Editing a minibinder against a Thalassomonas STAS/SEC14 domain-containing protein

The binder covers a surface of this Thalassomonas STAS/SEC14 domain-containing protein formed by two stretches of chain, each running from a loop into a helix. Leucine, methionine and proline side chains lie among charged and polar neighbors. The structures here are computed rather than measured, and every effect on binding is a prediction drawn from them.

Target sequence: MTDNALDKNNGNNSGNKPGSYSIEHQDNILDTRVYGPLPPQVVEQYHRDMRSACESFQGKKWGALVTYYGGELITPDTEETLISIAKHRIQHGMVANATVILESKHTDLQQMQLKRIYQSCQLEFHVFTNTEIARNWLSQYLAQQ

Starting minibinder, 77 residues: MEPPPPYREEDLVIFVFDARGELEALISSREGFDEESLEILRLWAERYGIEYVVVPSSLEEGRRAAERVRERLRRRR

A model of the two together, with the target as the first chain:
Amino acid sequence: MTDNALDKNNGNNSGNKPGSYSIEHQDNILDTRVYGPLPPQVVEQYHRDMRSACESFQGKKWGALVTYYGGELITPDTEETLISIAKHRIQHGMVANATVILESKHTDLQQMQLKRIYQSCQLEFHVFTNTEIARNWLSQYLAQQ
Amino acid sequence: MEPPPPYREEDLVIFVFDARGELEALISSREGFDEESLEILRLWAERYGIEYVVVPSSLEEGRRAAERVRERLRRRR
């Protein structure tokens, strides 16, 4: 038997992987991982958790490190919702977003979409192919804020 | 090398340009670009003024087609 418990692989959020996320604080970086598209109930919880995480910085500047595992293109209406969410995070201290897109058939289009979202908010935004490179850039950028 | 043959529907490449005419994506129809993604791309074109073109696929023909489309889009500015 492997060290991995079957219960872990079938956890409530995973339901078999797509539809789960994690959020970790690492100093002034909020490290978020999103596994595939999130179903509506999970999306609602994700937004509540992100709001709490943003508020925990108490107005200090922070940066988002976001890793997508897979993903889908979204409609313009959903994109507008994401813009509103981004503006709220910026109001609560987010100054940059470093994004990594893995395991996607549509990486270029997802990148185009994310650029459109964050440029509409005048947010410092970059897409990287590697999480460590993204984290290093983000750490350096935050040190200069 | 011979001139490229007439394309087949399975061998299409989609070039996606932003509203300023810069190439942002190159997608082969063989790599699983599905109808849902095409519909979203159409919605983007309608809402945000991006453009996309579908051209016959070959590595060399695709590059030449992209360059011709890029030159055409530069003239729209």

At the start, the binder's first helix lays Ile40, Leu43, Trp44, Arg47 and Tyr48 along the target stretch from Leu73 to Glu79. The binder's strands cover target Leu109 and Met112, while binder Phe33 and Ser37 meet target His106.

The first design edits binder Asp11 to Glu, in a loop. With this edit, the complex is predicted to hold about as well as before. Neither side chain keeps a steady contact with the target, so the extra length seems to offer little here. Binder Phe33 loses contact with target His106 and Leu109 at no evident cost. The starting design stays.

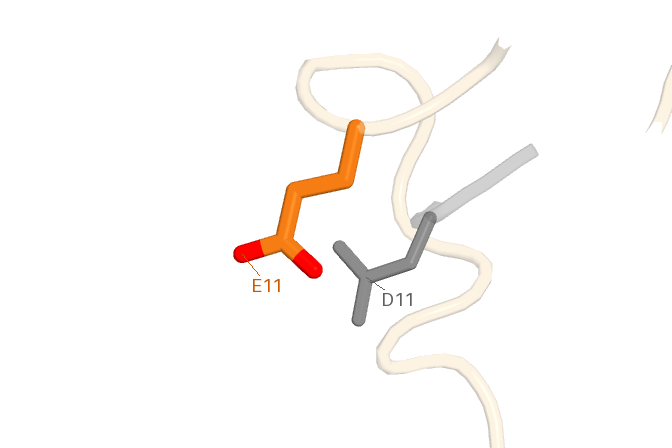
Binder Asp11 to Glu, old side chain gray and new orange; target residues, blue in close-ups, are too distant to be drawn here. Only one of the repeated predictions is pictured each time, with dashes for its possible hydrogen bonds; the discussion ignores those that don't recur across predictions.

The next design edits binder Asp18 to Glu and Gly32 to Ser in loops, and Arg47 to Met in the first helix. This variant's predicted affinity drops sharply. Asp18 and Gly32 only graze the target, but Arg47 rests on target Pro76 and forms a salt bridge with Asp77, which methionine cannot make. That loss may matter, though the variant has no reliable placement and the edits cannot be separated. None is kept.

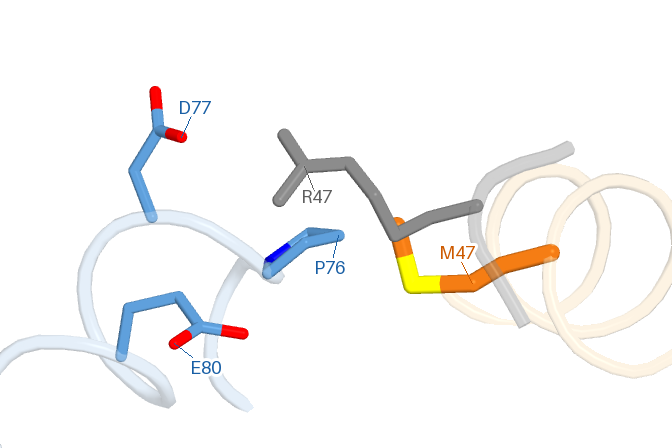
Binder Arg47 to Met, laid onto the earlier design's pose, with target Pro76, Asp77 and Glu80.

Binder Glu24 to Arg in the second strand comes with Phe33 to Ser in a loop and Ser37 to Val in the first helix. If tested, this design should come out far behind the starting one. Its position on the target is uncertain. The edits remove the ring that lies against target His106 and Leu109, remove a hydroxyl suited to hydrogen bonding with His106, and reverse a charge beside Met112. Any of these could contribute.

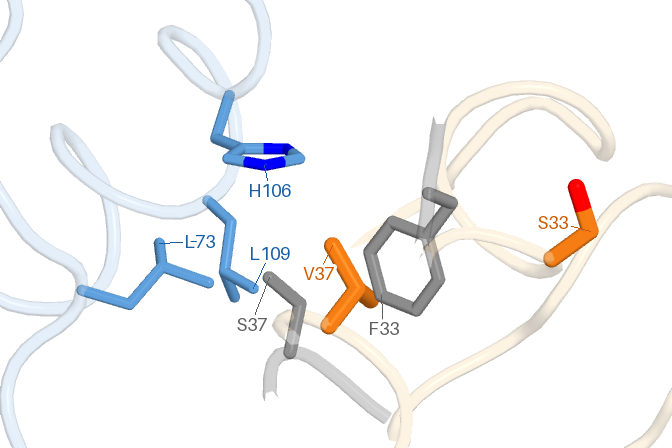
Binder Ser37 to Val and Phe33 to Ser, with target Leu73, His106 and Leu109.

Another design edits binder Ala25 to Arg in the second strand, with Ser37 to Leu and Tyr48 to Phe in the first helix. Owing to these edits, the modeled complex weakens, and they are dropped. No dependable pose emerges. Arginine may be too bulky where alanine fits against target Asp108 and Leu109, and the other edits remove hydroxyls near target His106 and Glu79, but no single cause is established.

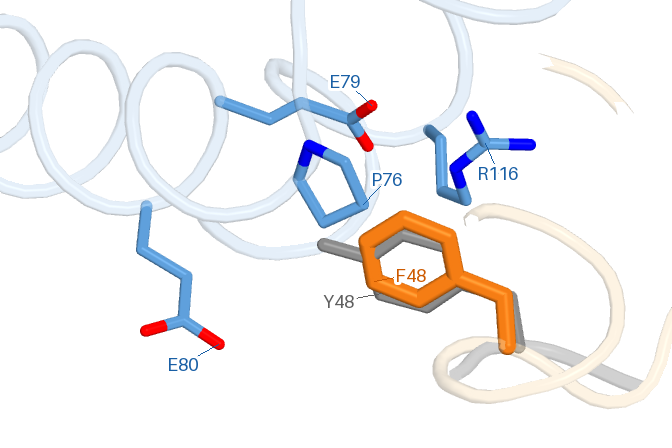
Binder Tyr48 to Phe, with target Pro76, Glu79, Glu80 and Arg116.

Binder Glu24 to Gln swaps an acid for an amide in the second strand. The variant's computed affinity increases. Both side chains lie against target Met112, and a neutral group plausibly suits that nonpolar neighbor better. Elsewhere, binder Asp34 gains a salt bridge with target Lys105, and binder Ser37 settles against target His106. This becomes the best design so far.

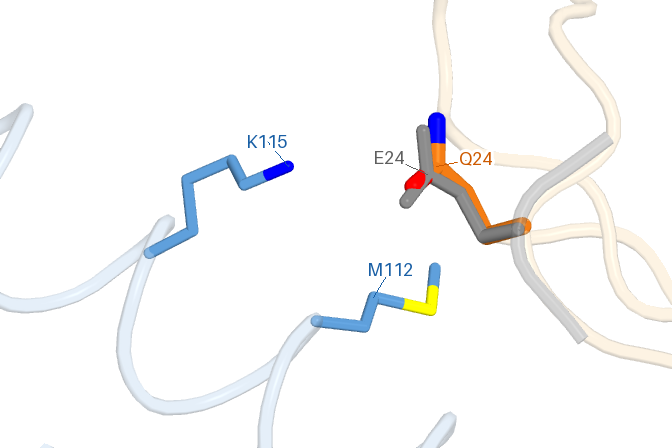
Binder Glu24 to Gln, with target Met112 and Lys115.

With Gln24 carried forward, the next design edits binder Leu43 to Glu in the first helix. If tested, it should fall behind the best design so far. Glutamate still touches target Pro76, but a charged side chain is probably a poorer partner than leucine for that nonpolar ring. Binder Ser37 also loses its packing against target His106. Leu43 stays.

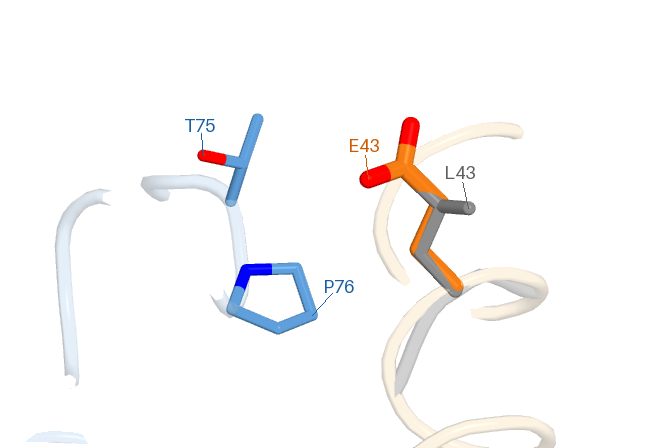
Binder Leu43 to Glu, with target Thr75 and Pro76.

The binder loop edit Asp11 to Glu now comes with Ser37 to Glu and Tyr48 to His in the first helix. Owing to this combination, the predicted complex strengthens greatly. Glu37 keeps serine's hydrogen bond to target His106 and also reaches Leu73. Where tyrosine lies against target Pro76, Glu79 and Arg116, the smaller histidine hydrogen bonds to Glu79 and Arg116.

The binder also shifts. Its Val13 and Phe15 move onto target Leu109, while its Val16 and Gln24 leave target Met112. Binder Glu11 ends up near target Asp108, a potentially repulsive pairing. This design alone cannot divide the credit, and all three edits join Gln24 in the best design so far.

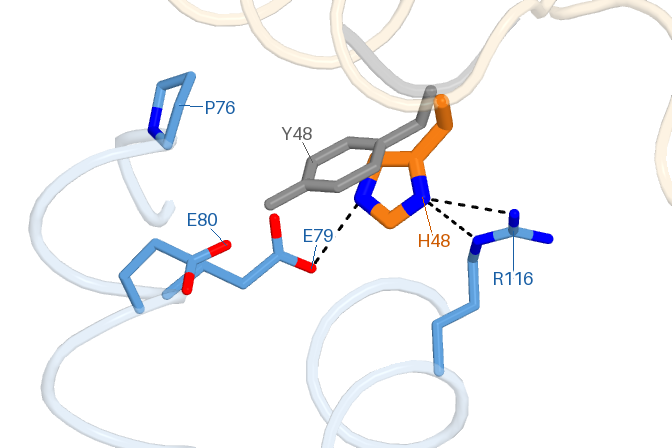
Binder Tyr48 to His, with target Pro76, Glu79, Glu80 and Arg116.

The next design edits binder Arg47 to Tyr in the first helix. Its predicted affinity decreases greatly. Contact with target Pro76 survives, but arginine's salt bridge, now with target Glu80, gives way to a hydrogen bond and packing. The pose shifts, and binder Val13 leaves target Leu109. A flexible positive side chain appears to suit this acidic edge better, and Arg47 stays.

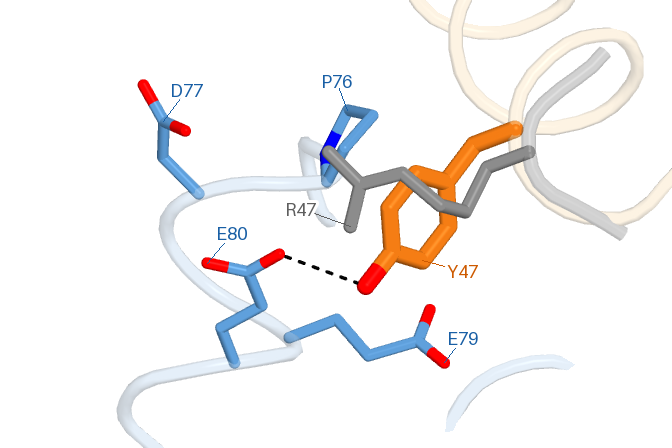
Binder Arg47 to Tyr, with target Pro76, Asp77, Glu79 and Glu80.

Binder Leu26 to Gln changes the second strand. If tested, this design should trail the best design so far by a wide margin. Leucine sits against target Leu109, whereas glutamine finds no lasting partner. The binder moves, bringing its Ile27 onto that target leucine and taking its Val13 away. Losing a hydrophobic contact likely unsettles the strands, so Leu26 stays.

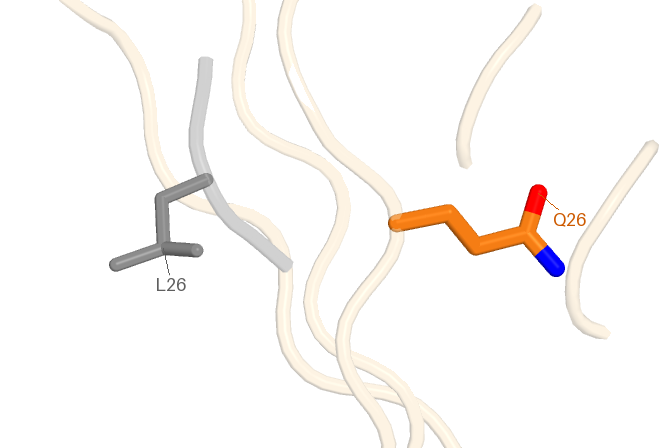
Binder Leu26 to Gln, with the old binder laid onto the new pose and no target residue near enough to draw.

Binder Val13 to Ala in the first strand comes with Glu37 to Lys and Ile40 to His in the first helix. Owing to these edits, the complex is expected to weaken severely, and none is kept. The variant cannot be placed with confidence. Alanine offers less surface to target Leu109, lysine brings positive charge near target Lys105, and histidine is more polar than the isoleucine lying on target Leu73 and Thr75. Each is only a possible cause.

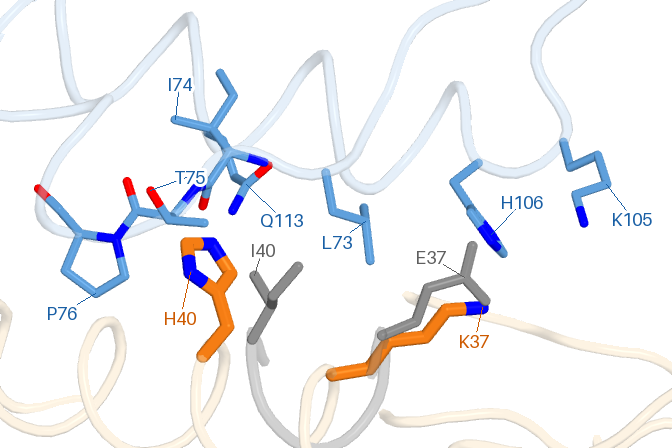
Binder Glu37 to Lys and Ile40 to His, laid onto the earlier design's pose, with target residues including Leu73, Thr75, Lys105 and His106.

Binder His48 to Tyr restores the starting residue at this helix position. The variant's modeled affinity falls steeply. Tyrosine hydrogen bonds to target Glu79 and touches Pro76, but lacks histidine's hydrogen bond to target Arg116. The pose shifts, returning binder Val16 to target Met112 and pulling binder Val13 off target Leu109. This isolated reversal suggests that His48 is an important part of the earlier gain, and it stays.

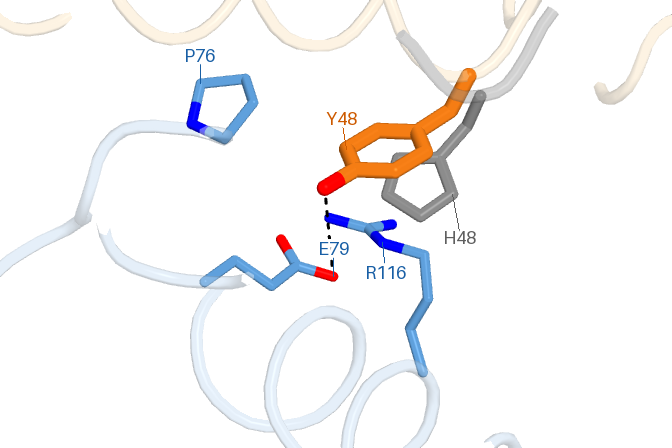
Binder His48 to Tyr, with target Pro76, Glu79 and Arg116.

Binder Ile40 to Val shortens a side chain in the first helix by one carbon. If tested, it should come out far behind the best design so far. Valine still meets target Leu73 and Thr75, so the local contacts do not explain the size of the effect. Farther away, binder Val13 loses target Leu109 and binder Phe15 loses target Asp108. Ile40 stays.

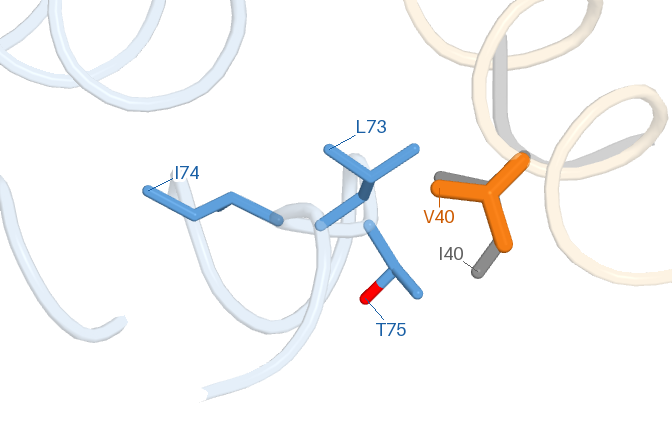
Binder Ile40 to Val, with target Leu73, Ile74 and Thr75.

The next design edits binder Arg63 to Glu in the second helix. Owing to this charge reversal, the computed complex strengthens. Neither residue has a steady target contact, so the effect is presumably indirect. Binder Glu11 trades its closeness to target Asp108 for a hydrogen bond with target His106, which may help, though the contacts do not show how the edit causes this. Glu63 is carried into the new best design so far.

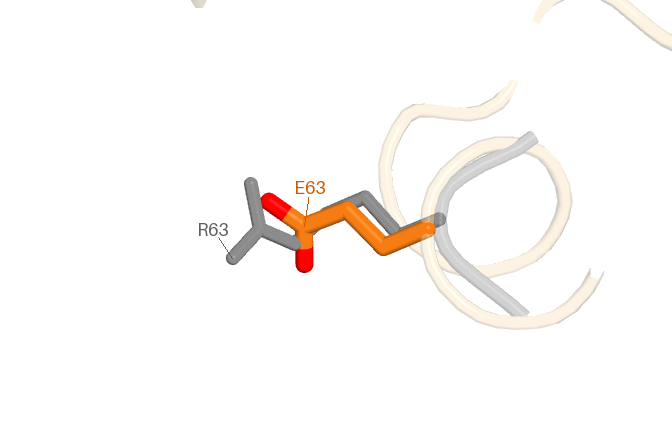
Binder Arg63 to Glu, with no target residue near enough to draw.

Binder Leu23 to Ile in a loop comes with Leu43 to Gln and Trp44 to Tyr in the first helix. This variant's expected affinity decreases greatly. Isoleucine loses leucine's contact with target Met112, while glutamine keeps the one with target Pro76. Tryptophan spans target Met112, Gln113 and Arg116; tyrosine touches Gln113 and hydrogen bonds to Arg116 but misses Met112. Binder Phe17 leaves that methionine too. Uncovering it is a plausible shared cause, and the edits are dropped.

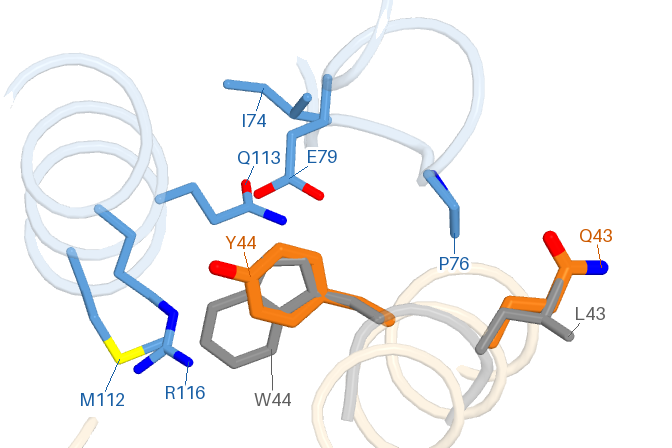
Binder Trp44 to Tyr and Leu43 to Gln, with target residues including Pro76, Met112, Gln113 and Arg116.

Binder Phe33 to Leu changes the loop before the first helix. If tested, this design should lag far behind the best design so far. The phenyl ring touches both target His106 and Leu109, whereas leucine reaches only His106, and binder Leu23 also comes away from target Met112. The larger ring seems better able to span this gap, and it stays.

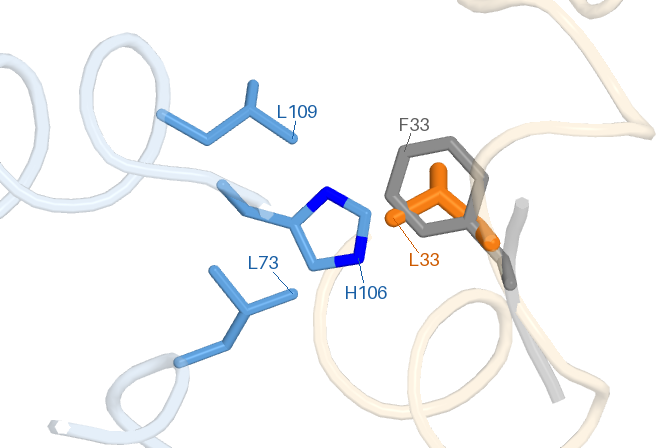
Binder Phe33 to Leu, with target Leu73, His106 and Leu109.

Binder Ile40 to Val returns, now alongside Glu63. Owing to this edit, the predicted complex again weakens greatly. Contacts with target Leu73 and Thr75 persist, but the binder shifts: its Glu11 loses the hydrogen bond to target His106, and its Val13 and Phe15 leave target Leu109. Isoleucine's extra bulk may help set how the whole binder sits, and it is retained.

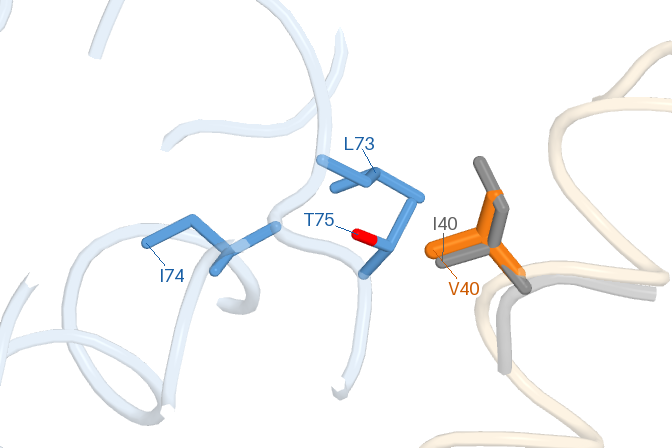
Binder Ile40 to Val, beside target Leu73, Ile74 and Thr75.

Another design edits binder Trp44 to Leu in the first helix. Its computed affinity drops sharply. Leucine touches target Pro76 instead of covering Met112, Gln113 and Arg116, and binder His48 no longer rests against target Arg116. New contacts, including a salt bridge from binder Arg47 to target Asp77, apparently cannot replace the broad indole ring. Trp44 stays.

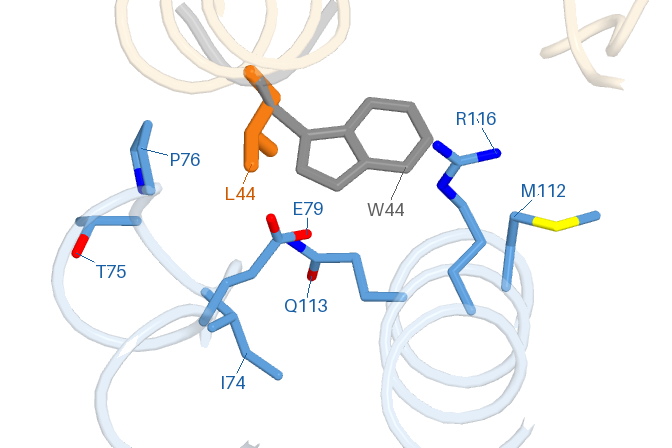
Binder Trp44 to Leu, with target residues including Pro76, Met112, Gln113 and Arg116.

Binder Leu23 to Phe puts an aromatic ring in a loop. If tested, it should come out about level with the best design so far. Phenylalanine keeps the contact with target Met112 and adds one with Arg116, but leucine seems to provide enough nonpolar cover already. The edit is not carried forward.

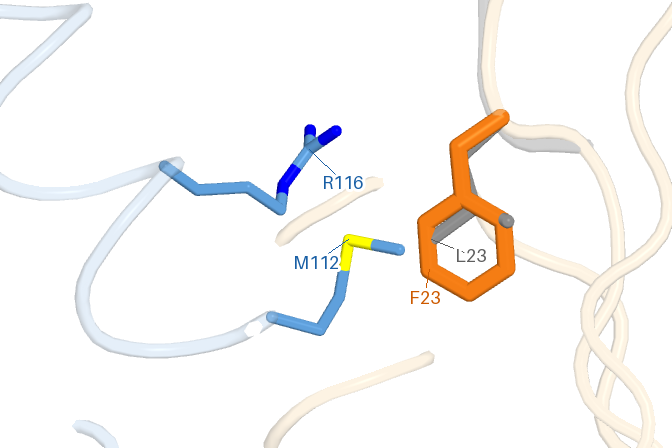
Binder Leu23 to Phe, with target Met112 and Arg116.

The best design overall carries Asp11 to Glu, Glu24 to Gln, Ser37 to Glu, Tyr48 to His and Arg63 to Glu. It is predicted to bind far better than the starting design, and its interface is modeled with confidence.

Final sequence: MEPPPPYREEELVIFVFDARGELQALISSREGFDEEELEILRLWAERHGIEYVVVPSSLEEGERAAERVRERLRRRR

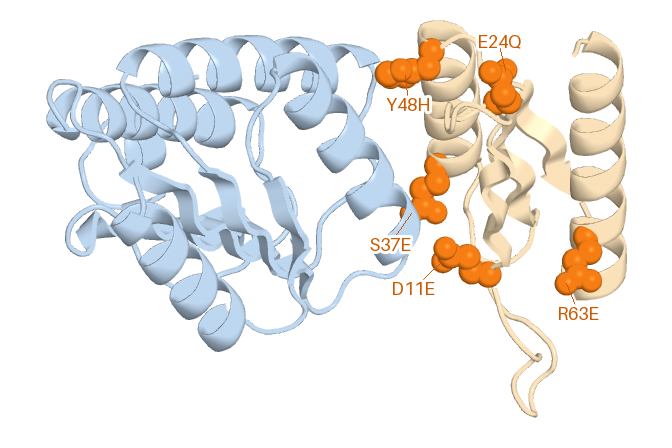
The whole final complex, target pale blue and binder pale orange, with side chains that differ from the start as orange spheres.

The predictions favor a binder that covers target Leu109 and Met112 with hydrophobic side chains, here Val13, Phe15, Phe17, Leu23, Leu26, Phe33, Leu41 and Trp44. Single edits support leucine at binder position 26 and large aromatic rings at 33 and 44, while 23 accepts leucine or phenylalanine. Along target Leu73 to Pro76, the preference is for isoleucine at binder position 40 and leucine at 43.

Around this core, the models favor matched polar partners: binder His48 for target Glu79 and Arg116, binder Arg47 near the target's acidic edge, and binder Glu37 for target Lys105 and His106, although the Glu37 edit is never tested alone. Binder Gln24 and Glu63 each help when introduced, though neither is part of the final interface. The predictions argue against shrinking the hydrophobic side chains, making them polar, or placing tyrosine at binder position 47 or 48. Even an edit that keeps its local contacts can cost the binder others across the interface.